# Mutating a minibinder against BolA

The target is the transcriptional regulator BolA from Betaproteobacteria.

Target sequence: MSDLENTPKPEERVDVIRQRLAVLEPIELEVLNDSHLHAQHAGNRDGANHFTVTMRSAKFDGVSRVQRQRMVYELLEDLMPFPIHALALNLSSSDE

Starting binder: QPQIERDLMEGFVKQGVSPEEFKKQLAFAMEKAKGVTPEEFFEKVKNNKELREFAKYFMNAMGQPVDLDDEEDVEVAAFPLFEGLKGIRKAAEQ

Predicted structure:
Amino acid sequence: MSDLENTPKPEERVDVIRQRLAVLEPIELEVLNDSHLHAQHAGNRDGANHFTVTMRSAKFDGVSRVQRQRMVYELLEDLMPFPIHALALNLSSSDE
Amino acid sequence: QPQIERDLMEGFVKQGVSPEEFKKQLAFAMEKAKGVTPEEFFEKVKNNKELREFAKYFMNAMGQPVDLDDEEDVEVAAFPLFEGLKGIRKAAEQ
Repeated sequence: MSDLENTPKPEERVDVIRQRLAVLEPIELEVLNDSHLHAQHAGNRDGANHFTVTMRSAKFDGVSRVQRQRMVYELLEDLMPFPIHALALNLSSSDE
Repeated sequence: QPQIERDLMEGFVKQGVSPEEFKKQLAFAMEKAKGVTPEEFFEKVKNNKELREFAKYFMNAMGQPVDLDDEEDVEVAAFPLFEGLKGIRKAAEQ
């Protein structure tokens, strides 16, 4: 998948991330664009974004913290490092 | 200096790492991440004190602190670090 052909517009990025993560059937899912905490520098035309994902899913039950992280990164891999500049993850199982 | 690198440097500086020391540590980490798989990089982080320390500073800058004495925490840190280093390398190539 080409980065240029599938790069979401700034206003669509949270929704694209949510859609990608839907395959994990989240009980709770919050995707925050917290790029306001970082200044955009000259030459960064579209502004890469910092996202924080907070998700609870039964798909994480009995799954190690490392594997939970890998499951998420694999779903978003083609969006890194652009437009996802940085990704903070708070991932929990259904009983956490 | 790419934006992703500058943002990371600011996070390290807040933790007391000078810009000069950050650049040395980053160059070392980027060399170790070059041409390897994420799994290979994780093994390097497990076995290299300097990489583990860099991973700690990196994860603190991301707001996700880790315990370097906990192997699972080290493994959790290695993957985001690998992706971050790859992103910095791509941005530095003109």

The structures and binding effects described here, however plausible, are computed rather than measured.

## E75K

The starting design, the initial reference, has no reliable placement on the target, so its helix 5 residue E75 has no assignable contacts. Given E75K, binding is expected to diminish. The mutant cannot be placed either, leaving the loss unexplained, and E75 stays.

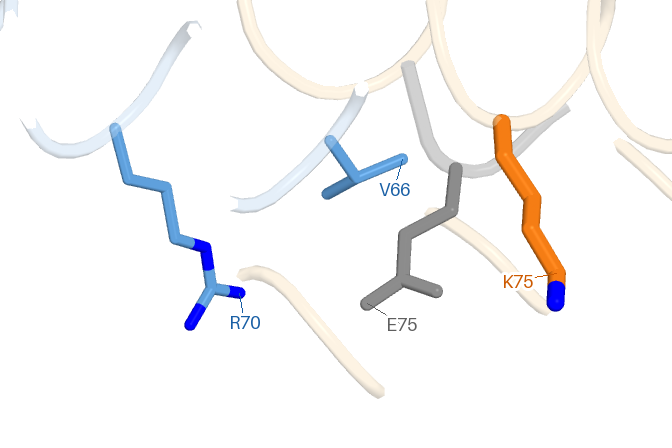
E75K with target V66 and R70; the old side chain is gray, the new one orange and target residues blue. In every panel, a dashed line is a polar contact in that particular model; a bond that most other predictions lack is treated as absent in the text.

## P80W

P80W replaces a helix 5 proline, also without defined contacts. The computed outcome is strongly positive, and this mutant becomes the reference. The binder now settles on the target, with W80 hydrogen-bonding to target Q69 and resting against Q69, Y73 and M80. Removing proline may regularize the helix, while the indole offers both a donor and a broad surface.

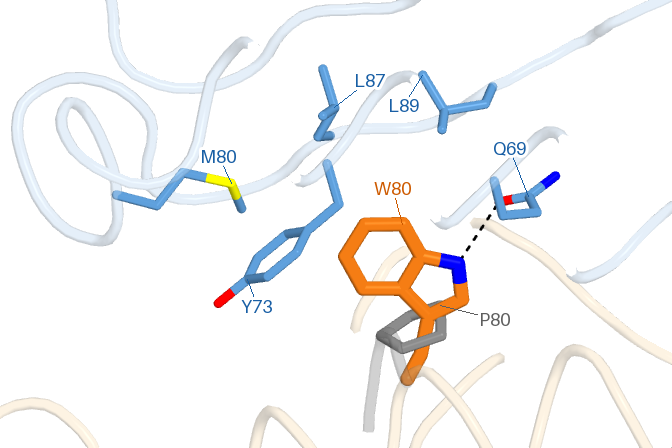
P80W with target Q69, Y73 and M80.

## E10Q, Q64G and E75G

Binder E10, in helix 1, lies against target A42, loop residue Q64 grazes target A88 and L89, and E75 meets target V66. With E10Q, Q64G and E75G, predicted binding turns sharply downward, and the reference stands. Q10 and G75 make only glancing contacts, G64 has no lasting one, and binder F79 loses target V66. The glycines may cost both packing and backbone rigidity, though this mutant cannot apportion the loss.

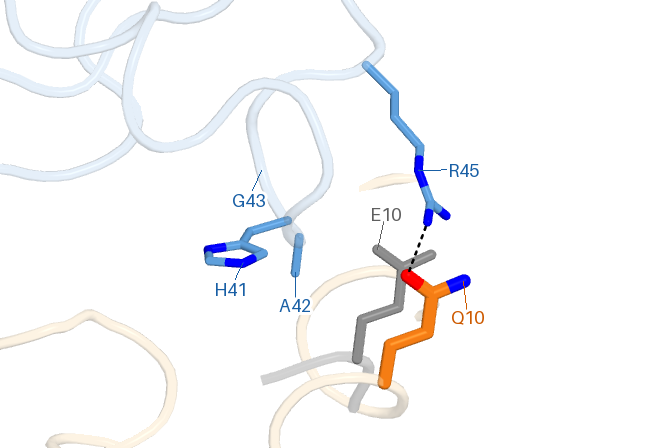
E10Q with target H41, A42 and R45.

## K14N, E75F and F79Q

Binder K14, in helix 1, brushes target H41. In helix 5, E75 touches target V66, and F79 lies across target V66, Q69, R70 and Y73. Given K14N, E75F and F79Q, much weaker binding is expected, and none is kept. No dependable docking remains. Losing the broad phenyl contact is one possible cause among the three changes.

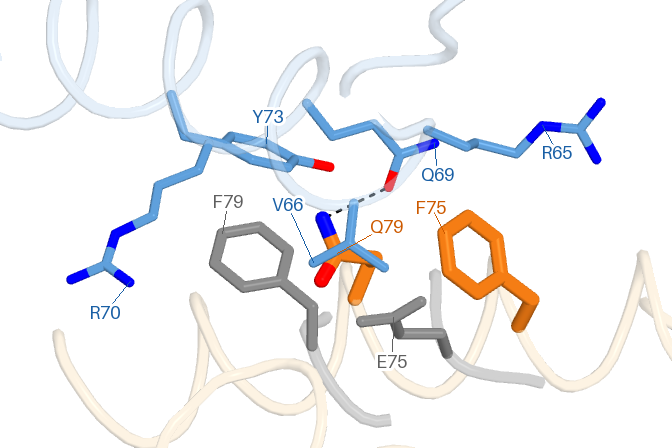
F79Q and E75F with target V66, Q69, R70 and Y73.

## E10Q

E10Q alone removes the charge beside target A42. The computed outcome is essentially flat, so E10 stays. Q10 only skims A42, suggesting that this contact matters little and that the earlier loss with E10Q came mainly from one or both glycines.

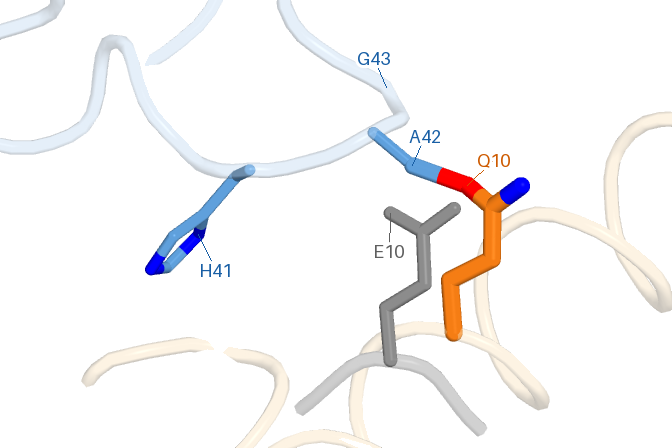
E10Q with target H41, A42 and G43.

## E75Y

E75Y puts an aromatic ring where glutamate meets target V66. Predicted binding falls steeply, and the mutation is dropped. The binder loses its defined placement. A rigid ring may fit poorly here, even beside a hydrophobic valine, which would also be consistent with the mutant containing E75F.

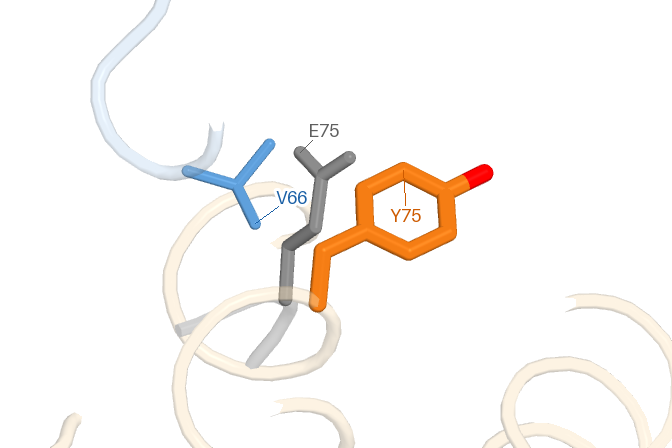
E75Y with target V66.

## D73E, V76A and E83N

Along helix 5, D73 forms a salt bridge with target R65, V76 nestles among target R65, V66 and Q69, and E83 leans on target Y73. Given D73E, V76A and E83N, binding is expected to be greatly diminished, so the reference holds. The complex becomes uncertain. Disturbing three contacts along one helix may unseat it, but no single mutation can be blamed.

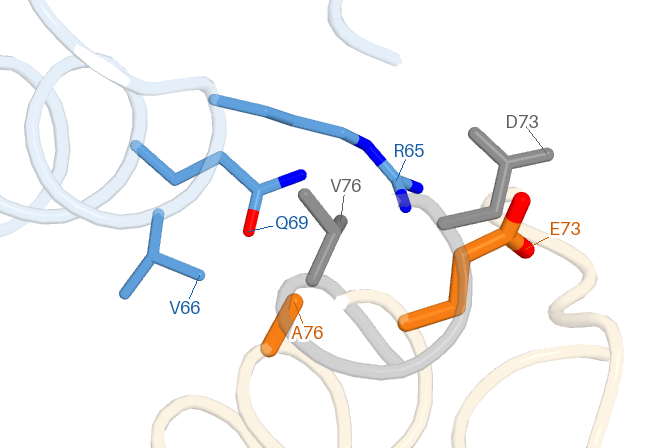
V76A and D73E with target R65, V66 and Q69.

## W80F

W80F replaces the indole that hydrogen-bonds to target Q69 and also touches Y73 and M80. The computed effect is negative, and W80 is retained. F80 contacts target Q69, Y73 and L89 without the hydrogen bond. The binder shifts: its I4 reaches target H85 and its E39 pairs with target R70, while its D7 loses a salt bridge to target R45. Packing alone apparently cannot replace the polar link to Q69.

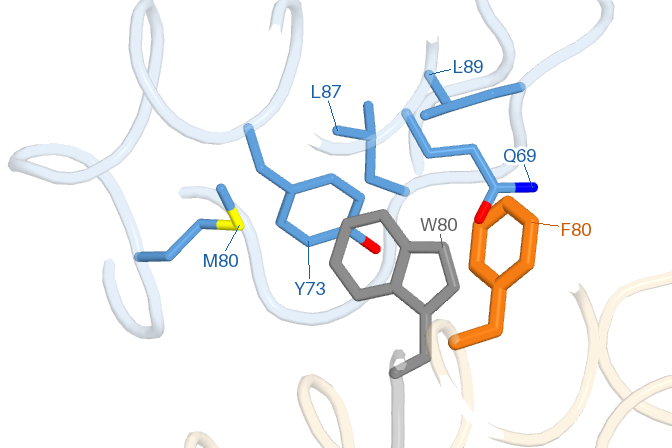
W80F with target Q69, Y73, M80 and L89.

## Q3Y

Q3Y enlarges a helix 1 residue that just reaches target R45. Predicted binding moves in neither direction, and Q3 stays. Y3 lies against R45, and binder D7 gains a hydrogen bond to target H85. These added contacts seem to bring little net benefit.

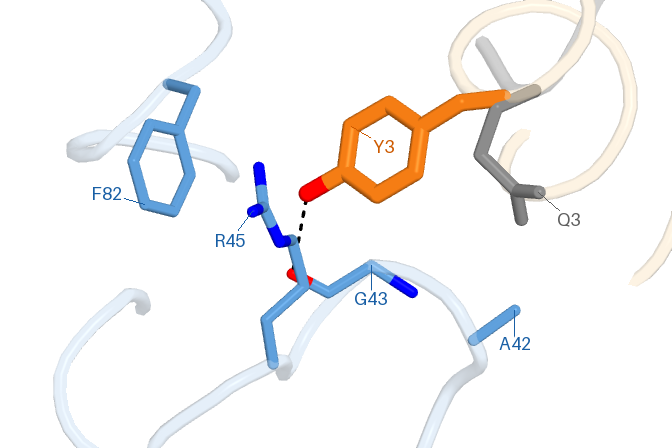
Q3Y with target A42, R45 and F82.

## F79L

F79L substitutes a smaller hydrophobic group for the ring spanning target V66, Q69, R70 and Y73. Given this mutation, far poorer binding is expected, and it is discarded. No reliable arrangement survives. Hydrophobicity alone seems insufficient; the site probably needs the reach and flat face of an aromatic ring.

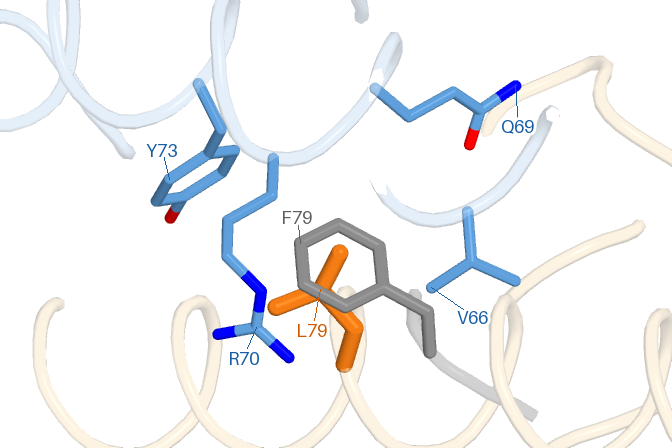
F79L with target V66, Q69, R70 and Y73.

## K14D, F79Y and G87I

K14D reverses a charge near target H41, F79Y adds a hydroxyl to the ring spanning target V66 to Y73, and G87I replaces a helix 5 glycine with no persistent contact. The computed outcome is positive, making this the reference.

D14 only grazes target H41 and A42, while Y79 keeps target V66, R70 and Y73. I87 now meets target P81, and W80 gains target L87. The new hydrophobic contact at 87 is a plausible source of the gain, but it is not tested alone.

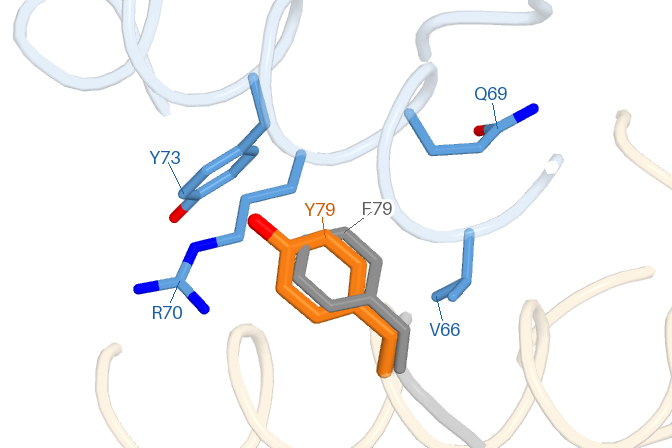
F79Y with target V66, Q69, R70 and Y73.

## D70K

D70K reverses the charge of a binder loop residue salt-bridged to target R65. The predicted direction is steeply downward, so D70 remains. K70 finds no stable partner on the target. The likely costs are the broken ion pair and repulsion from the arginine.

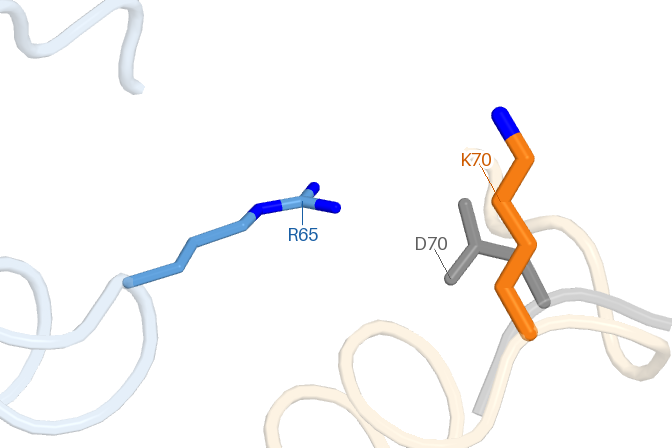
D70K with target R65.

## G84E

G84E adds a charged side chain at a helix 5 position with no lasting target contact. Given this change, binding is expected to weaken, and glycine is kept. E84 reaches target A86, but the binder moves. Its I4 trades target P81 for H85, its M62 gains target A88, its Q64 switches a hydrogen bond from the backbone of target L87 to that of L89, and its V76 loses target Q69. Glycine may permit a close approach that glutamate obstructs.

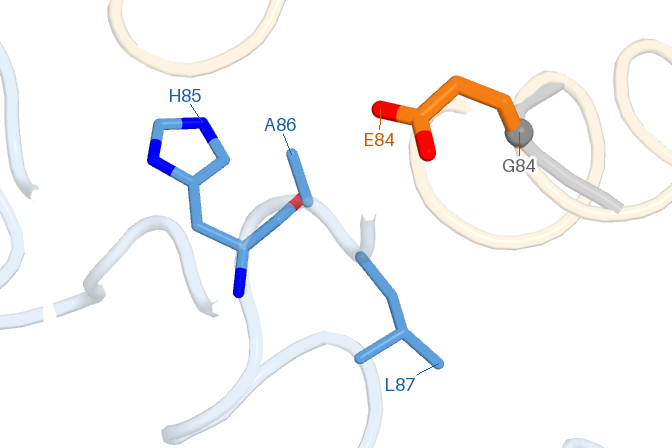
G84E with target H85, A86 and L87, the old binder overlaid on the new pose.

## W80N

W80 hydrogen-bonds to target Q69 and covers target Y73, M80, L87 and L89; W80N exchanges it for a small amide. Computed against the reference, the outcome is strongly positive, and the mutation is carried forward. N80 hydrogen-bonds to both Q69 and Y73.

The binder also repositions. Its I4 moves from target P81 to H85, its E39 pairs with target R70, and its M62 gains target A86. Binder D7 and Q64 lose their links to target R45 and the L87 backbone, respectively. Since W80F shares several of these changes yet fares worse, hydrogen bonding at 80 appears more valuable than bulk.

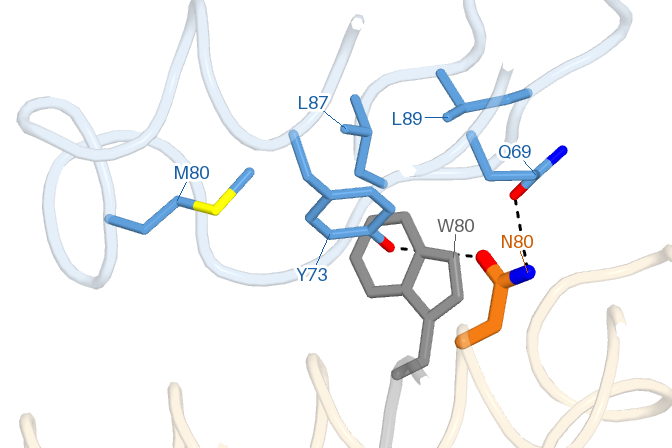
W80N with target Q69, Y73, M80, L87 and L89.

## D7N

D7N neutralizes a helix 1 residue that now only brushes target A39 and H50. Predicted binding holds level, and D7 stays. N7 hydrogen-bonds to the backbone of target G47, a bond that may merely replace one with water.

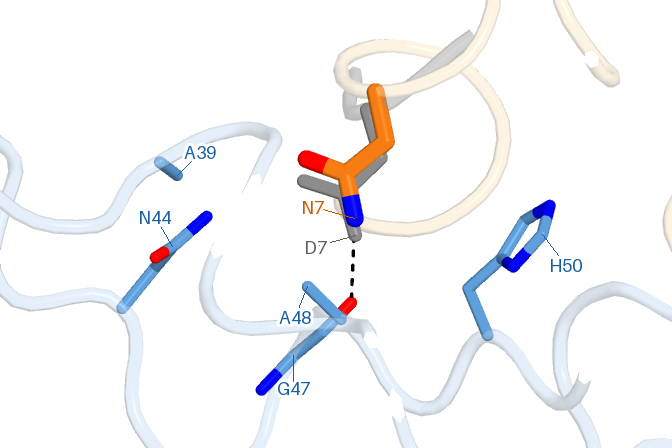
D7N with target A39, G47 and H50.

## E39D

E39D shortens the helix 3 acid paired with target R70. Given this mutation, binding is expected to be about unaltered, and E39 remains. D39 preserves the salt bridge, suggesting that either length can deliver the charge.

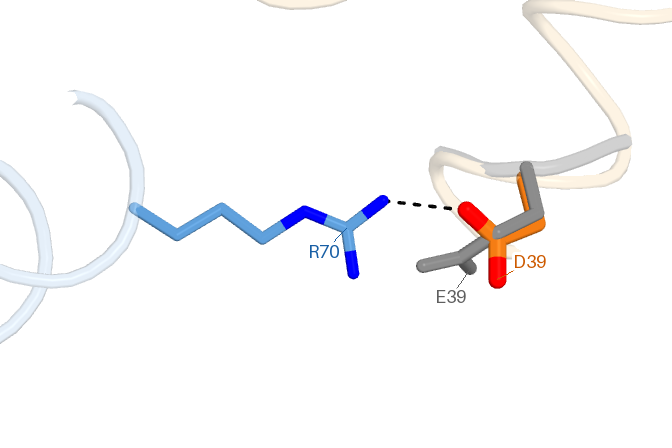
E39D with target R70.

## I4D, E72D and E83Y

Binder I4, in helix 1, touches target H85. In helix 5, E72 lies along target R65 in a salt bridge, and E83 contacts target Y73. For I4D, E72D and E83Y together, the computed outcome is strongly negative, and all are dropped. The binder can no longer be placed with confidence. Charge at a hydrophobic contact, shorter reach toward R65 or crowding at Y73 could each contribute.

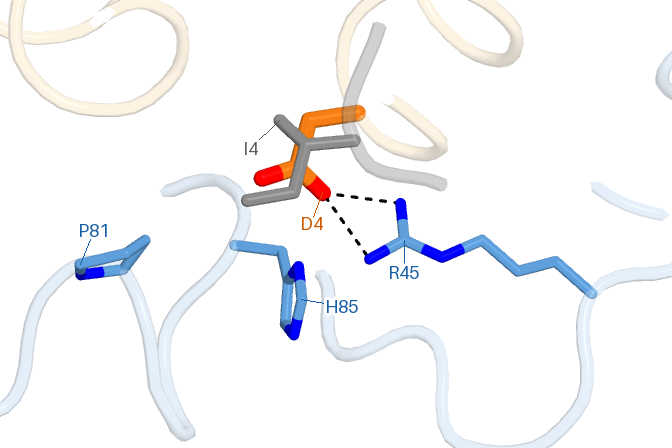
I4D with target R45, P81 and H85.

## E72S

E72S removes that same salt-bridging acid beside target R65. Predicted binding shows no clear movement, and the reference is unchanged. S72 hydrogen-bonds to R65, while binder M62 and V76 lose target A88 and V66, respectively. The new bond, together with neighboring binder D73, may be enough to satisfy the arginine.

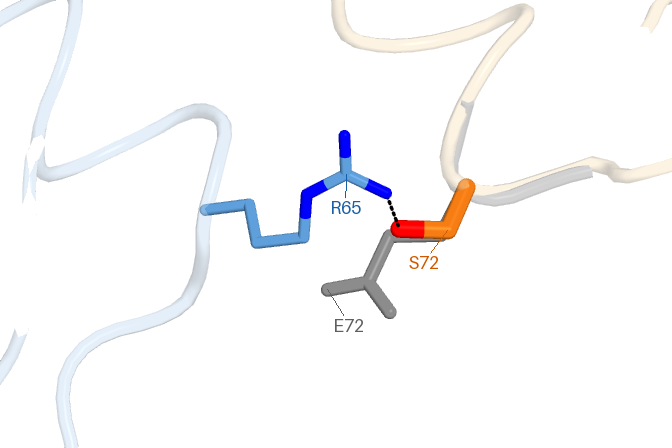
E72S with target R65.

## The final design: K14D, F79Y, P80N and G87I

The best design is the mutant obtained with W80N. It has a confidently modelled interface and is predicted to bind far better than the starting binder.

Final sequence: QPQIERDLMEGFVDQGVSPEEFKKQLAFAMEKAKGVTPEEFFEKVKNNKELREFAKYFMNAMGQPVDLDDEEDVEVAAYNLFEGLKIIRKAAEQ

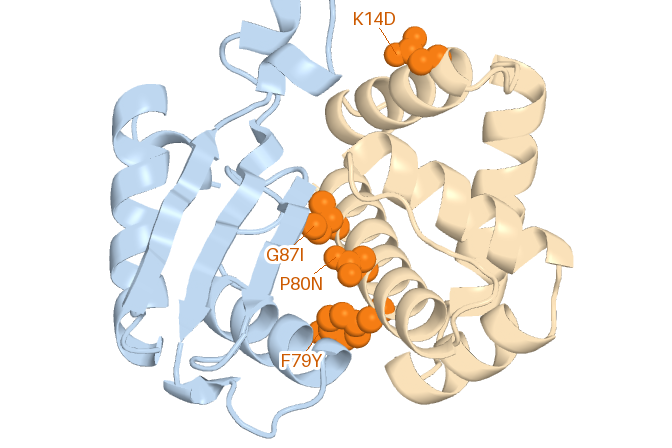
The final complex, with the target pale blue, the binder pale orange and side chains differing from the start as orange spheres.

## What BolA wants from a binder

The predictions favor binder helix 5 lying along the target helix that bears R65, V66, Q69, R70 and Y73. At its center, they favor an aromatic ring at binder position 79 and a hydrogen-bonding side chain at 80, where asparagine is the best of those tried. Binder E75, V76 and E83 supply the surrounding packing.

Acidic binder residues complement the target's arginines: E72 and D73 pair with R65, and either acid at 39 pairs with R70. Serine is tolerated at 72. Hydrophobic binder residues extend the modelled interface, with I87 on target M80, P81 and H85, I4 on target H85, and M62 on target A86 to A88, although their separate contributions are untested.

The predictions disfavor proline or phenylalanine at binder position 80, leucine at 79, lysine or tyrosine at 75, lysine at 70 and glutamate at 84. The single mutations at 3, 7 and 10 make little predicted difference, even when they add contacts.